Mutational analysis of an antibody Fv designed against an RNA methyltransferase

The target was an RNA methyltransferase, or possibly one domain of it. The site combined a largely nonpolar helical surface with neighbouring strand residues and loops bearing prolines and polar or charged side chains.

Target sequence: MTNELAERIRSILEGDPNVGEIRMFGGVCLTLNGNMLVGSMNRGDLLVRVGAEREAEALARPGASRMDFSGRRMTGFVVVANDAVAEDHALAGWIATATAFVGPLPEKLKADKAAKPKKTKAARRSASL

Starting Fv: VH: QVQLQESGPGLVKPSETLSLTCTVSGFFGLTTGYHWVRQAPGKGLEWLGVIYIYVSATYNTPFTSRLTISVDTSKNQFSLKLSSVTAADTAVYYCARRHGNILLHWGQGTLVTVSS VL: EIVLTQSPDFQSVTPKEKVTITCRASQSVSSYLHWYQQKPDQSPKLLIKHASTLESGIPSRFSGSGSGTDFTLTINSLEAEDAATYYCQQSQSKYLTFGQGTKLEIK

Here is the predicted structure of the unmutated complex.
Amino acid sequence: MTNELAERIRSILEGDPNVGEIRMFGGVCLTLNGNMLVGSMNRGDLLVRVGAEREAEALARPGASRMDFSGRRMTGFVVVANDAVAEDHALAGWIATATAFVGPLPEKLKADKAAKPKKTKAARRSASL
Amino acid sequence: QVQLQESGPGLVKPSETLSLTCTVSGFFGLTTGYHWVRQAPGKGLEWLGVIYIYVSATYNTPFTSRLTISVDTSKNQFSLKLSSVTAADTAVYYCARRHGNILLHWGQGTLVTVSS
Amino acid sequence: EIVLTQSPDFQSVTPKEKVTITCRASQSVSSYLHWYQQKPDQSPKLLIKHASTLESGIPSRFSGSGSGTDFTLTINSLEAEDAATYYCQQSQSKYLTFGQGTKLEIK
Repeated sequence: MTNELAERIRSILEGDPNVGEIRMFGGVCLTLNGNMLVGSMNRGDLLVRVGAEREAEALARPGASRMDFSGRRMTGFVVVANDAVAEDHALAGWIATATAFVGPLPEKLKADKAAKPKKTKAARRSASL
Repeated sequence: QVQLQESGPGLVKPSETLSLTCTVSGFFGLTTGYHWVRQAPGKGLEWLGVIYIYVSATYNTPFTSRLTISVDTSKNQFSLKLSSVTAADTAVYYCARRHGNILLHWGQGTLVTVSS
Repeated sequence: EIVLTQSPDFQSVTPKEKVTITCRASQSVSSYLHWYQQKPDQSPKLLIKHASTLESGIPSRFSGSGSGTDFTLTINSLEAEDAATYYCQQSQSKYLTFGQGTKLEIK
């Protein structure tokens, strides 16, 4: 079955050559310049990379909660409940929040980009980013 | 293949607000930053700041009290306002669009002179 | 703030000679250092990205090297059209900075 949230994210990001995909955190994650941006978790919730500086502000938004993965708190990430991003404008707003942090990050080099063709075998990458 | 073009007044009086708009053709979306850079006559390039669509801008530290960068997605434009200008703000102002980590696409630049 | 210091500020050179321009960063920028060429009355043009990757359409006489804090732009066999000002720029920080520029003149 197709991941509906991942399809919505792809649609919003359509046409950007710097956007890629990987499997991470038990789901499908989209990358910007090789860096994790947002993801669709297996329960249908949105994973958003906001960075440590903006984490507290992001957690105050509707439906946001802390990201824990494999028993560890993932600083700089928030999980947004699926119903909180049911509208495309809310989803786009969260993607924009992620882009503001991730876009300026150093672009991952060719070796990191080359890992994308292996995402099916590397889908269970470490939770630490 | 110009994808960015600056527009606005070329002459601004001291203490007033410098206001420029950059019109973007081609890709205009969430996933890249829209930058302003300036160059005083005979001087080097100075980065002013960046904006991502739907997110507040990031400013170079000396400009945080005077600089506002904004976006109008309905017109594919982003804008610069610099308040309380002096002769030191006389420069060519460039808009630029990020590609990866690179300022790959630049406007042609517009000279803004601050003079009485 | 990451300060980039270029050397020299100015160089007058003879055609066909090899030219070396350096850029030193105040702290490591890894390989996120890029080189631009700016001719009079023109906007900057990307030459080299990520320290050493030549941008498409740029002549092979241009090359870049370095990582961390010390970077070099080399023009092998200078041509008259290479008279310009050259800038390094770092993207390691979300606060972008440029070197002060190196002006090349042709004798």

Residues are numbered sequentially along each chain, and binder residues are marked VH or VL. All structures were modelled, so every effect on binding should be read as a prediction rather than a measurement.

In the starting model, VH L30 lay against target I95 and VH T31 hydrogen-bonded to target D16. From CDR-H2, VH Y52, Y54 and V55 together covered target A96, T99, A100 and P104. VH R98 and N101, along with VL Y32, H50 and K94, met the target loop running from P104 to E107.

With the starting design as the baseline, VH L30P, I53G and S56R together left predicted affinity about the same. The proline gave up the leucine's contact with target I95, the glycine only grazed target A96 and T99, and the arginine reached target A100 but brought its positive charge near target R54. VH R98 gained hydrogen bonds to the target backbone, while VH Y52, Y54 and V55 lost some packing. Gains and losses may have cancelled, and the starting design was retained.

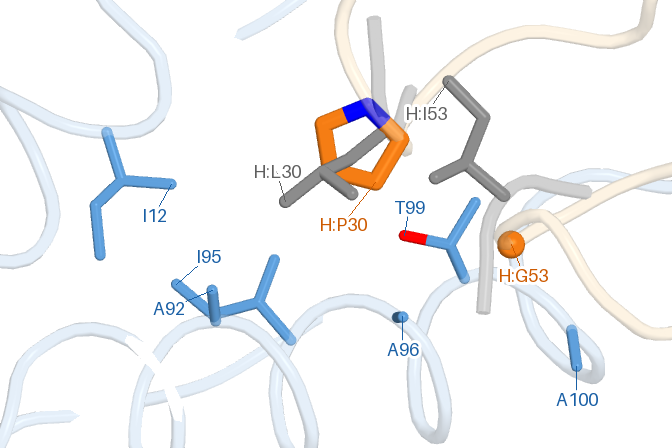
VH L30P and I53G with target I12, A92, I95, A96, T99 and A100, showing old side chains in gray, new ones in orange and target residues in blue. The close-ups each come from a single predicted structure, whose polar contacts are dashed; the description keeps to bonds found in a majority of the models.

Versus the starting design, the VH G33E variant was predicted to be the weaker binder. Neither residue made a steady contact with the target, but VH R98 lost its hydrogen bond to the backbone of target P104. The cost was presumably indirect, and the variant was set aside.

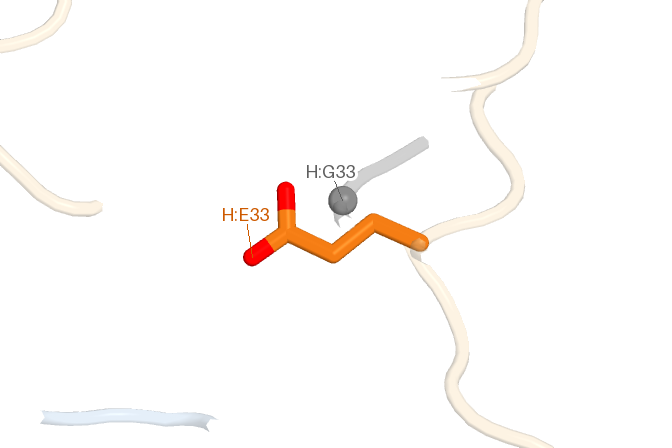
VH G33E, with no target residue near enough to be drawn.

As a result of VH Y52H, VH H99L and VL H50Y, computed affinity decreased sharply. Previously, VH Y52 had rested on target T99, A100 and P104, VH H99 had brushed target P17 and N18, and VL H50 had hydrogen-bonded to target E107. The variant could not be placed reliably on the target, so its contacts were unknown, and no single mutation could be blamed.

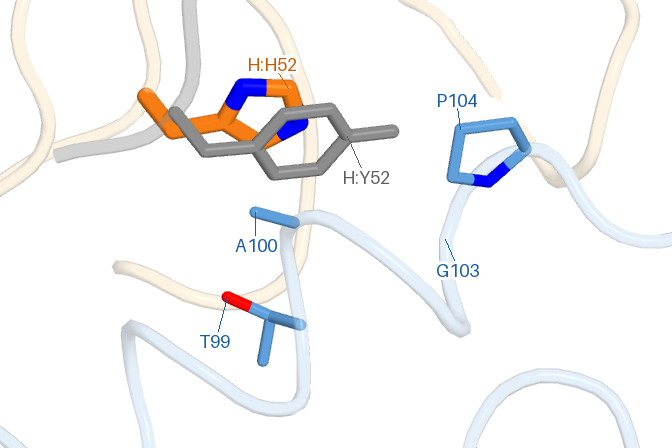
VH Y52H with target T99, A100, G103 and P104.

With VL Y32I, the modelled association deteriorated greatly. The tyrosine had lain against target P106 and E107 and hydrogen-bonded to the E107 backbone. No dependable binding pose emerged for the variant, but isoleucine lacks both the ring and the hydroxyl, and probably could not replace those interactions.

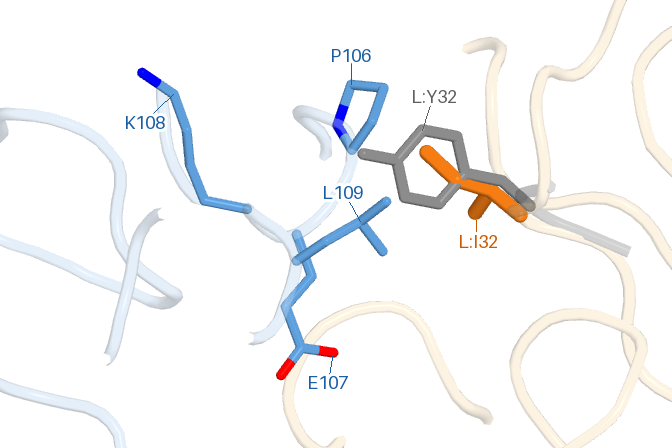
VL Y32I, superimposed on the earlier design's pose, with target P106, E107, K108 and L109.

Combining VH N101V, VL S31V and VL Y32V rendered the binder far less sticky in the prediction, and its position on the target was uncertain. VH N101 had hydrogen-bonded to the backbone of target L105 and E107, whereas VL S31 had only skimmed target L109. Valine side chains cannot form hydrogen bonds, which may have mattered against this exposed backbone. However, replacing VL Y32 alone had already been very costly, so the other two mutations could not be judged.

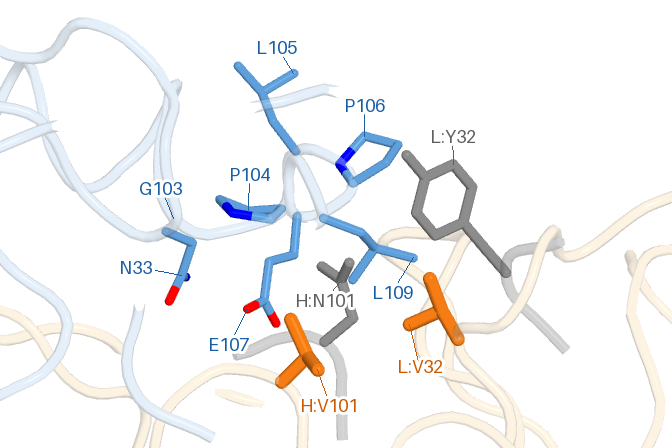
VH N101V and VL Y32V with target N33, G103 to E107, and L109.

The binder with VH I53G alone was a far stronger predicted hit than the starting design. The isoleucine had made only marginal contact with target A96, and the glycine was similarly peripheral. Elsewhere, VH F27 gained packing against target G15, VH S56 settled on target A100, and VH R98 hydrogen-bonded to the backbone of target G103, although VH Y52, Y54 and V55 lost contacts with the target alanines. Removing a branched side chain may have let CDR-H2 and its neighbours sit more comfortably. This variant became the best design so far.

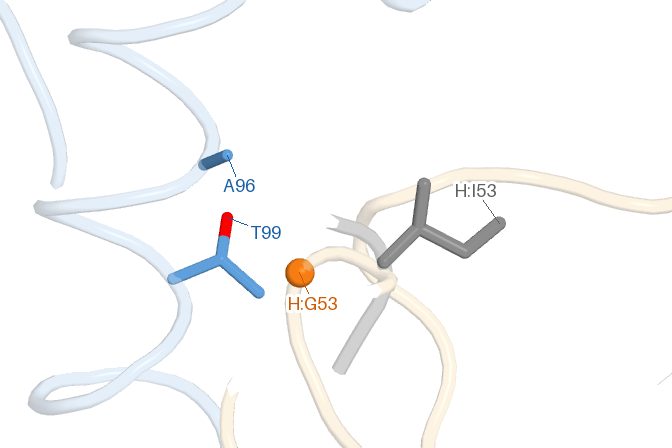
VH I53G with target A96 and T99.

With that design as the baseline, VL Y95P lowered predicted affinity. Neither residue engaged the target steadily, yet VH L30 lost contact with target A96 and VL Y32 lost its hydrogen bond to the backbone of target E107. Proline restricts the backbone and may have altered CDR-L3 in a way that did not suit this pose.

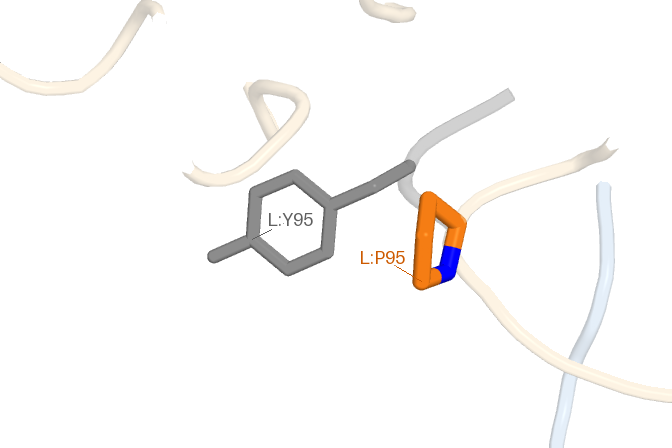
VL Y95P, with no target residue within drawing distance.

Versus the best design so far, the VH L30P variant was expected to bind more weakly. Leucine had packed against target I95 and A96, whereas proline made only glancing contact with target I12, L13 and T99. In this pose, the compact ring apparently lacked the reach to cover the nonpolar patch.

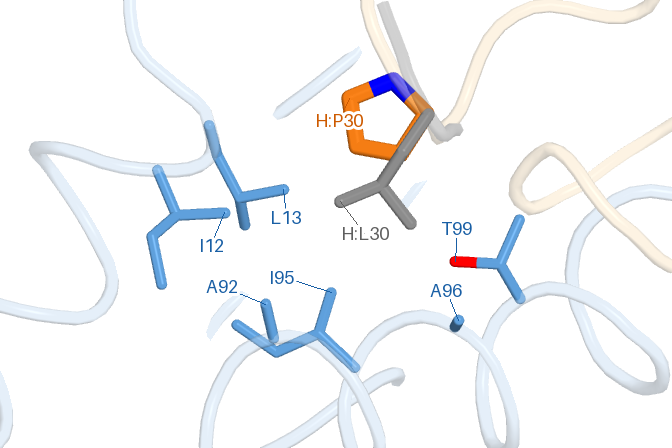
VH L30P with target I12, L13, A92, I95, A96 and T99.

As a result of VH S56R, computed affinity decreased. Arginine preserved the serine's contact with target A100 but also lay against target R54, as it had in the first variant. Repulsion between the two positive charges was a plausible cause, and serine was kept.

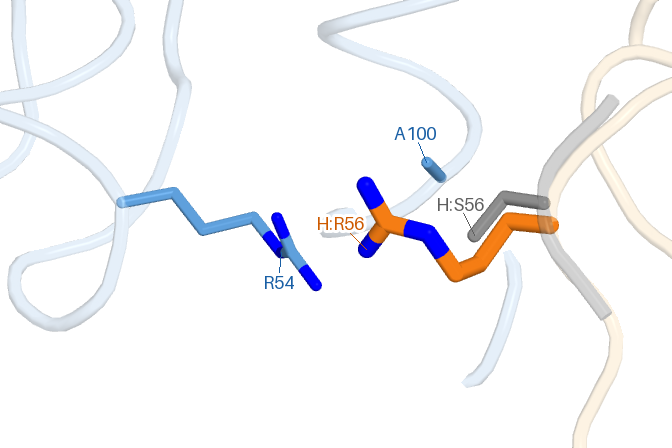
VH S56R with target R54 and A100.

With VH Y34V, the predicted association deteriorated markedly. Neither side chain contacted the target consistently. VL Y32 lost its packing against target P106 and gained a hydrogen bond to the backbone of target L109, an exchange that did not explain so large an effect. The VH tyrosine may have supported the binding loops from within the Fv.

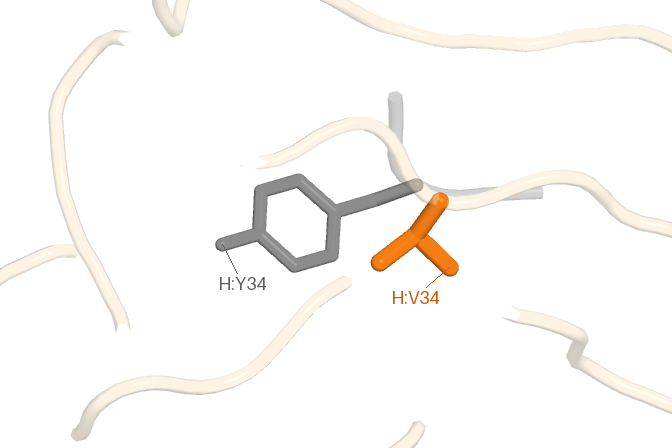
VH Y34V, with no target residue close enough to appear.

Together, VH L30P, VH G33E and VL Y95P made the modelled binder stickier than the best design so far, although each had been unfavourable when tried alone. The pose shifted, and VH P30 now nestled against target L13, I95 and A96. VH F27 moved from target G15 and D16 to I12, L13 and E14, while VH T31 lost contact with target T99. VL P95 still made no steady contact, and VH E33 lay near the like charge of target E107. Better coverage of the nonpolar patch may have outweighed that repulsion, but the gain could be credited only to the combination. All three mutations were carried forward with VH I53G.

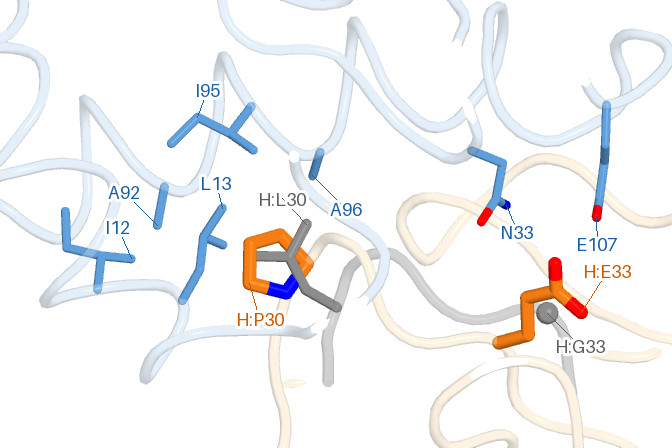
VH L30P and G33E with target I12, L13, N33, A92, I95, A96 and E107.

The binder with VH Y52H was a far weaker predicted hit than this new best design. Tyrosine had spanned target T99, G103 and P104, whereas histidine touched A100 and P104. The pose moved, taking VH F27 off target L13 and E14, and relief of the charge pairing between VH E33 and target E107 did not compensate. The smaller, more polar ring probably covered this surface less well.

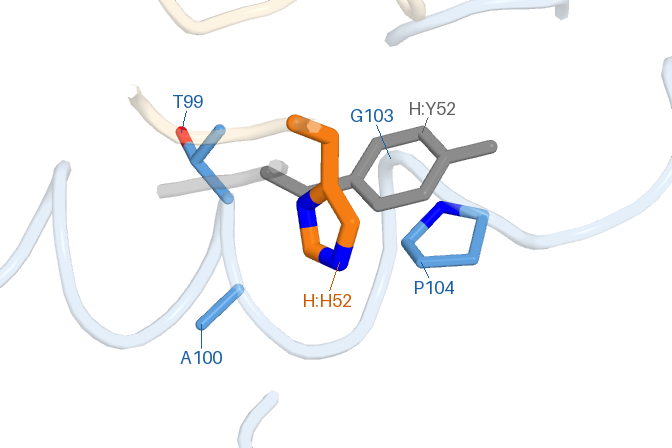
VH Y52H with target T99, A100, G103 and P104.

Against the same baseline, VH T31R, Y52W and Y54R greatly lowered predicted affinity. The threonine had touched target L13 and hydrogen-bonded to target D16, while the two tyrosines had covered target A96, T99, G103 and P104. Two long cationic side chains and a larger ring may have fitted poorly there, but the model gave no trustworthy pose in which to check this.

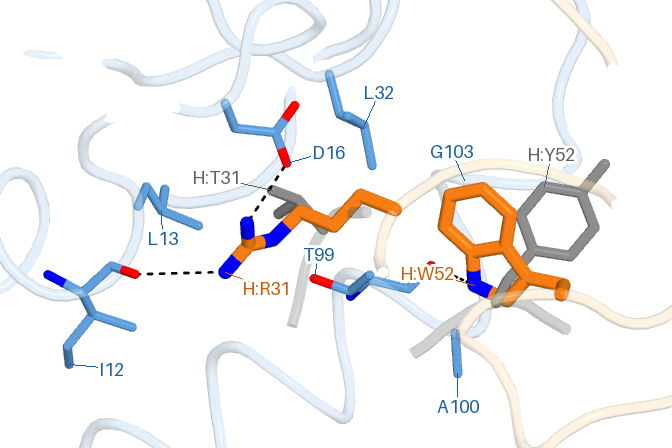
VH T31R and Y52W with target I12, L13, D16, L32, T99, A100 and G103.

Versus the best design so far, the variant with VH T31L, E33P and H99Y was predicted to be much the weaker binder. Leucine contacted target L13, D16 and L32 but lacked the threonine's hydrogen bond to D16. Proline removed the like charge near target E107 and made no steady contact, while tyrosine kept the contact with target P17 and added a hydrogen bond to the backbone of target G15. In the shifted pose, VH P30 reached target A92, but VH F27 left target L13, and VH R98 lost both its hydrogen bond to target N33 and its salt bridge with target E107. These losses likely outweighed the new contacts, though the three mutations could not be separated.

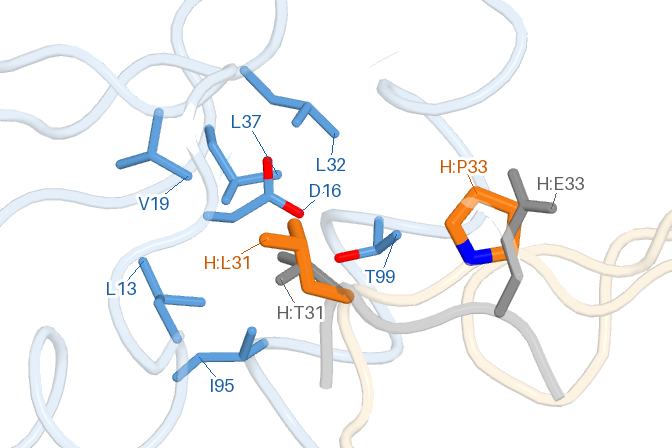
VH T31L and E33P with target L13, D16, V19, L32, L37, I95 and T99.

As a result of VH E33N, G53L and S56Y, computed affinity fell steeply, and no reliable pose was obtained. The mutations removed the negative charge near target E107, but also replaced the serine that had hydrogen-bonded to the backbone of target A100 and restored bulk at VH position 53. Crowding against the target helix would be consistent with the earlier benefit of glycine, although this remained an inference.

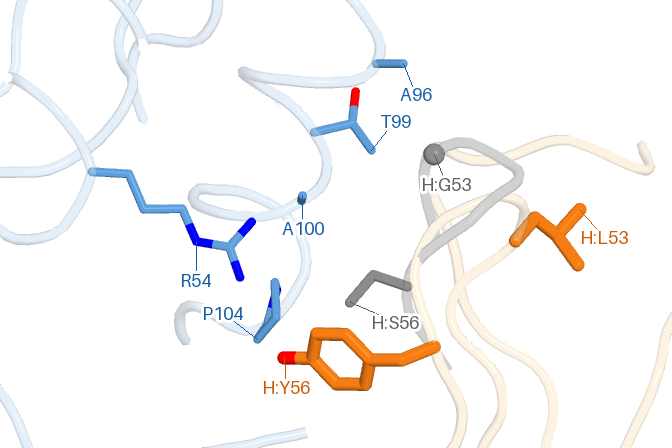
VH S56Y and G53L with target R54, A96, T99, A100 and P104.

The best design overall carried VH L30P, G33E and I53G together with VL Y95P. It was predicted to bind far better than the starting Fv, and its interface was modelled with confidence.

Final Fv: VH: QVQLQESGPGLVKPSETLSLTCTVSGFFGPTTEYHWVRQAPGKGLEWLGVIYGYVSATYNTPFTSRLTISVDTSKNQFSLKLSSVTAADTAVYYCARRHGNILLHWGQGTLVTVSS VL: EIVLTQSPDFQSVTPKEKVTITCRASQSVSSYLHWYQQKPDQSPKLLIKHASTLESGIPSRFSGSGSGTDFTLTINSLEAEDAATYYCQQSQSKPLTFGQGTKLEIK

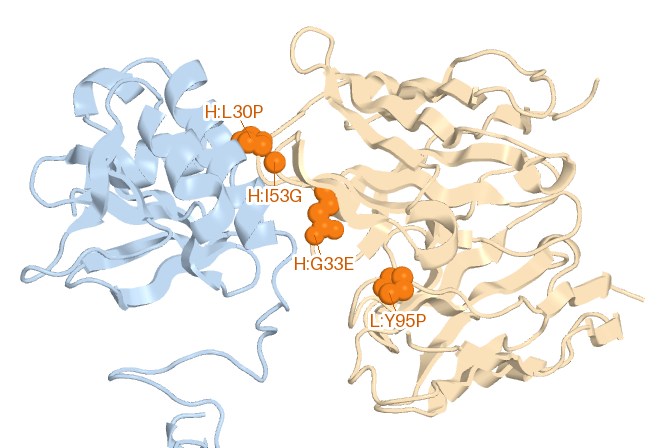
The final complex, with the target in pale blue, the binder in pale orange and side chains that differ from the start as orange spheres.

Overall, the predictions favoured nonpolar coverage of target I12, L13, I95 and A96 by VH F27 and P30, with proline helping only alongside VH E33 and VL P95. Along target A96 to P104, they favoured tyrosine at VH 52, glycine at VH 53, the clearest single gain, and a small polar serine at VH 56, with VH Y54 adding packing. The preferred model also paired VH T31 with target D16, VH R98 and VL K94 with the negative charge of target E107, and VL Y32 with target L109. The predictions argued against histidine at VH 52, a bulky aliphatic residue at VH 53, positive charge beside target R54, and branched aliphatic replacements for VL Y32 or VH Y34, even though the latter made no steady contact with the target.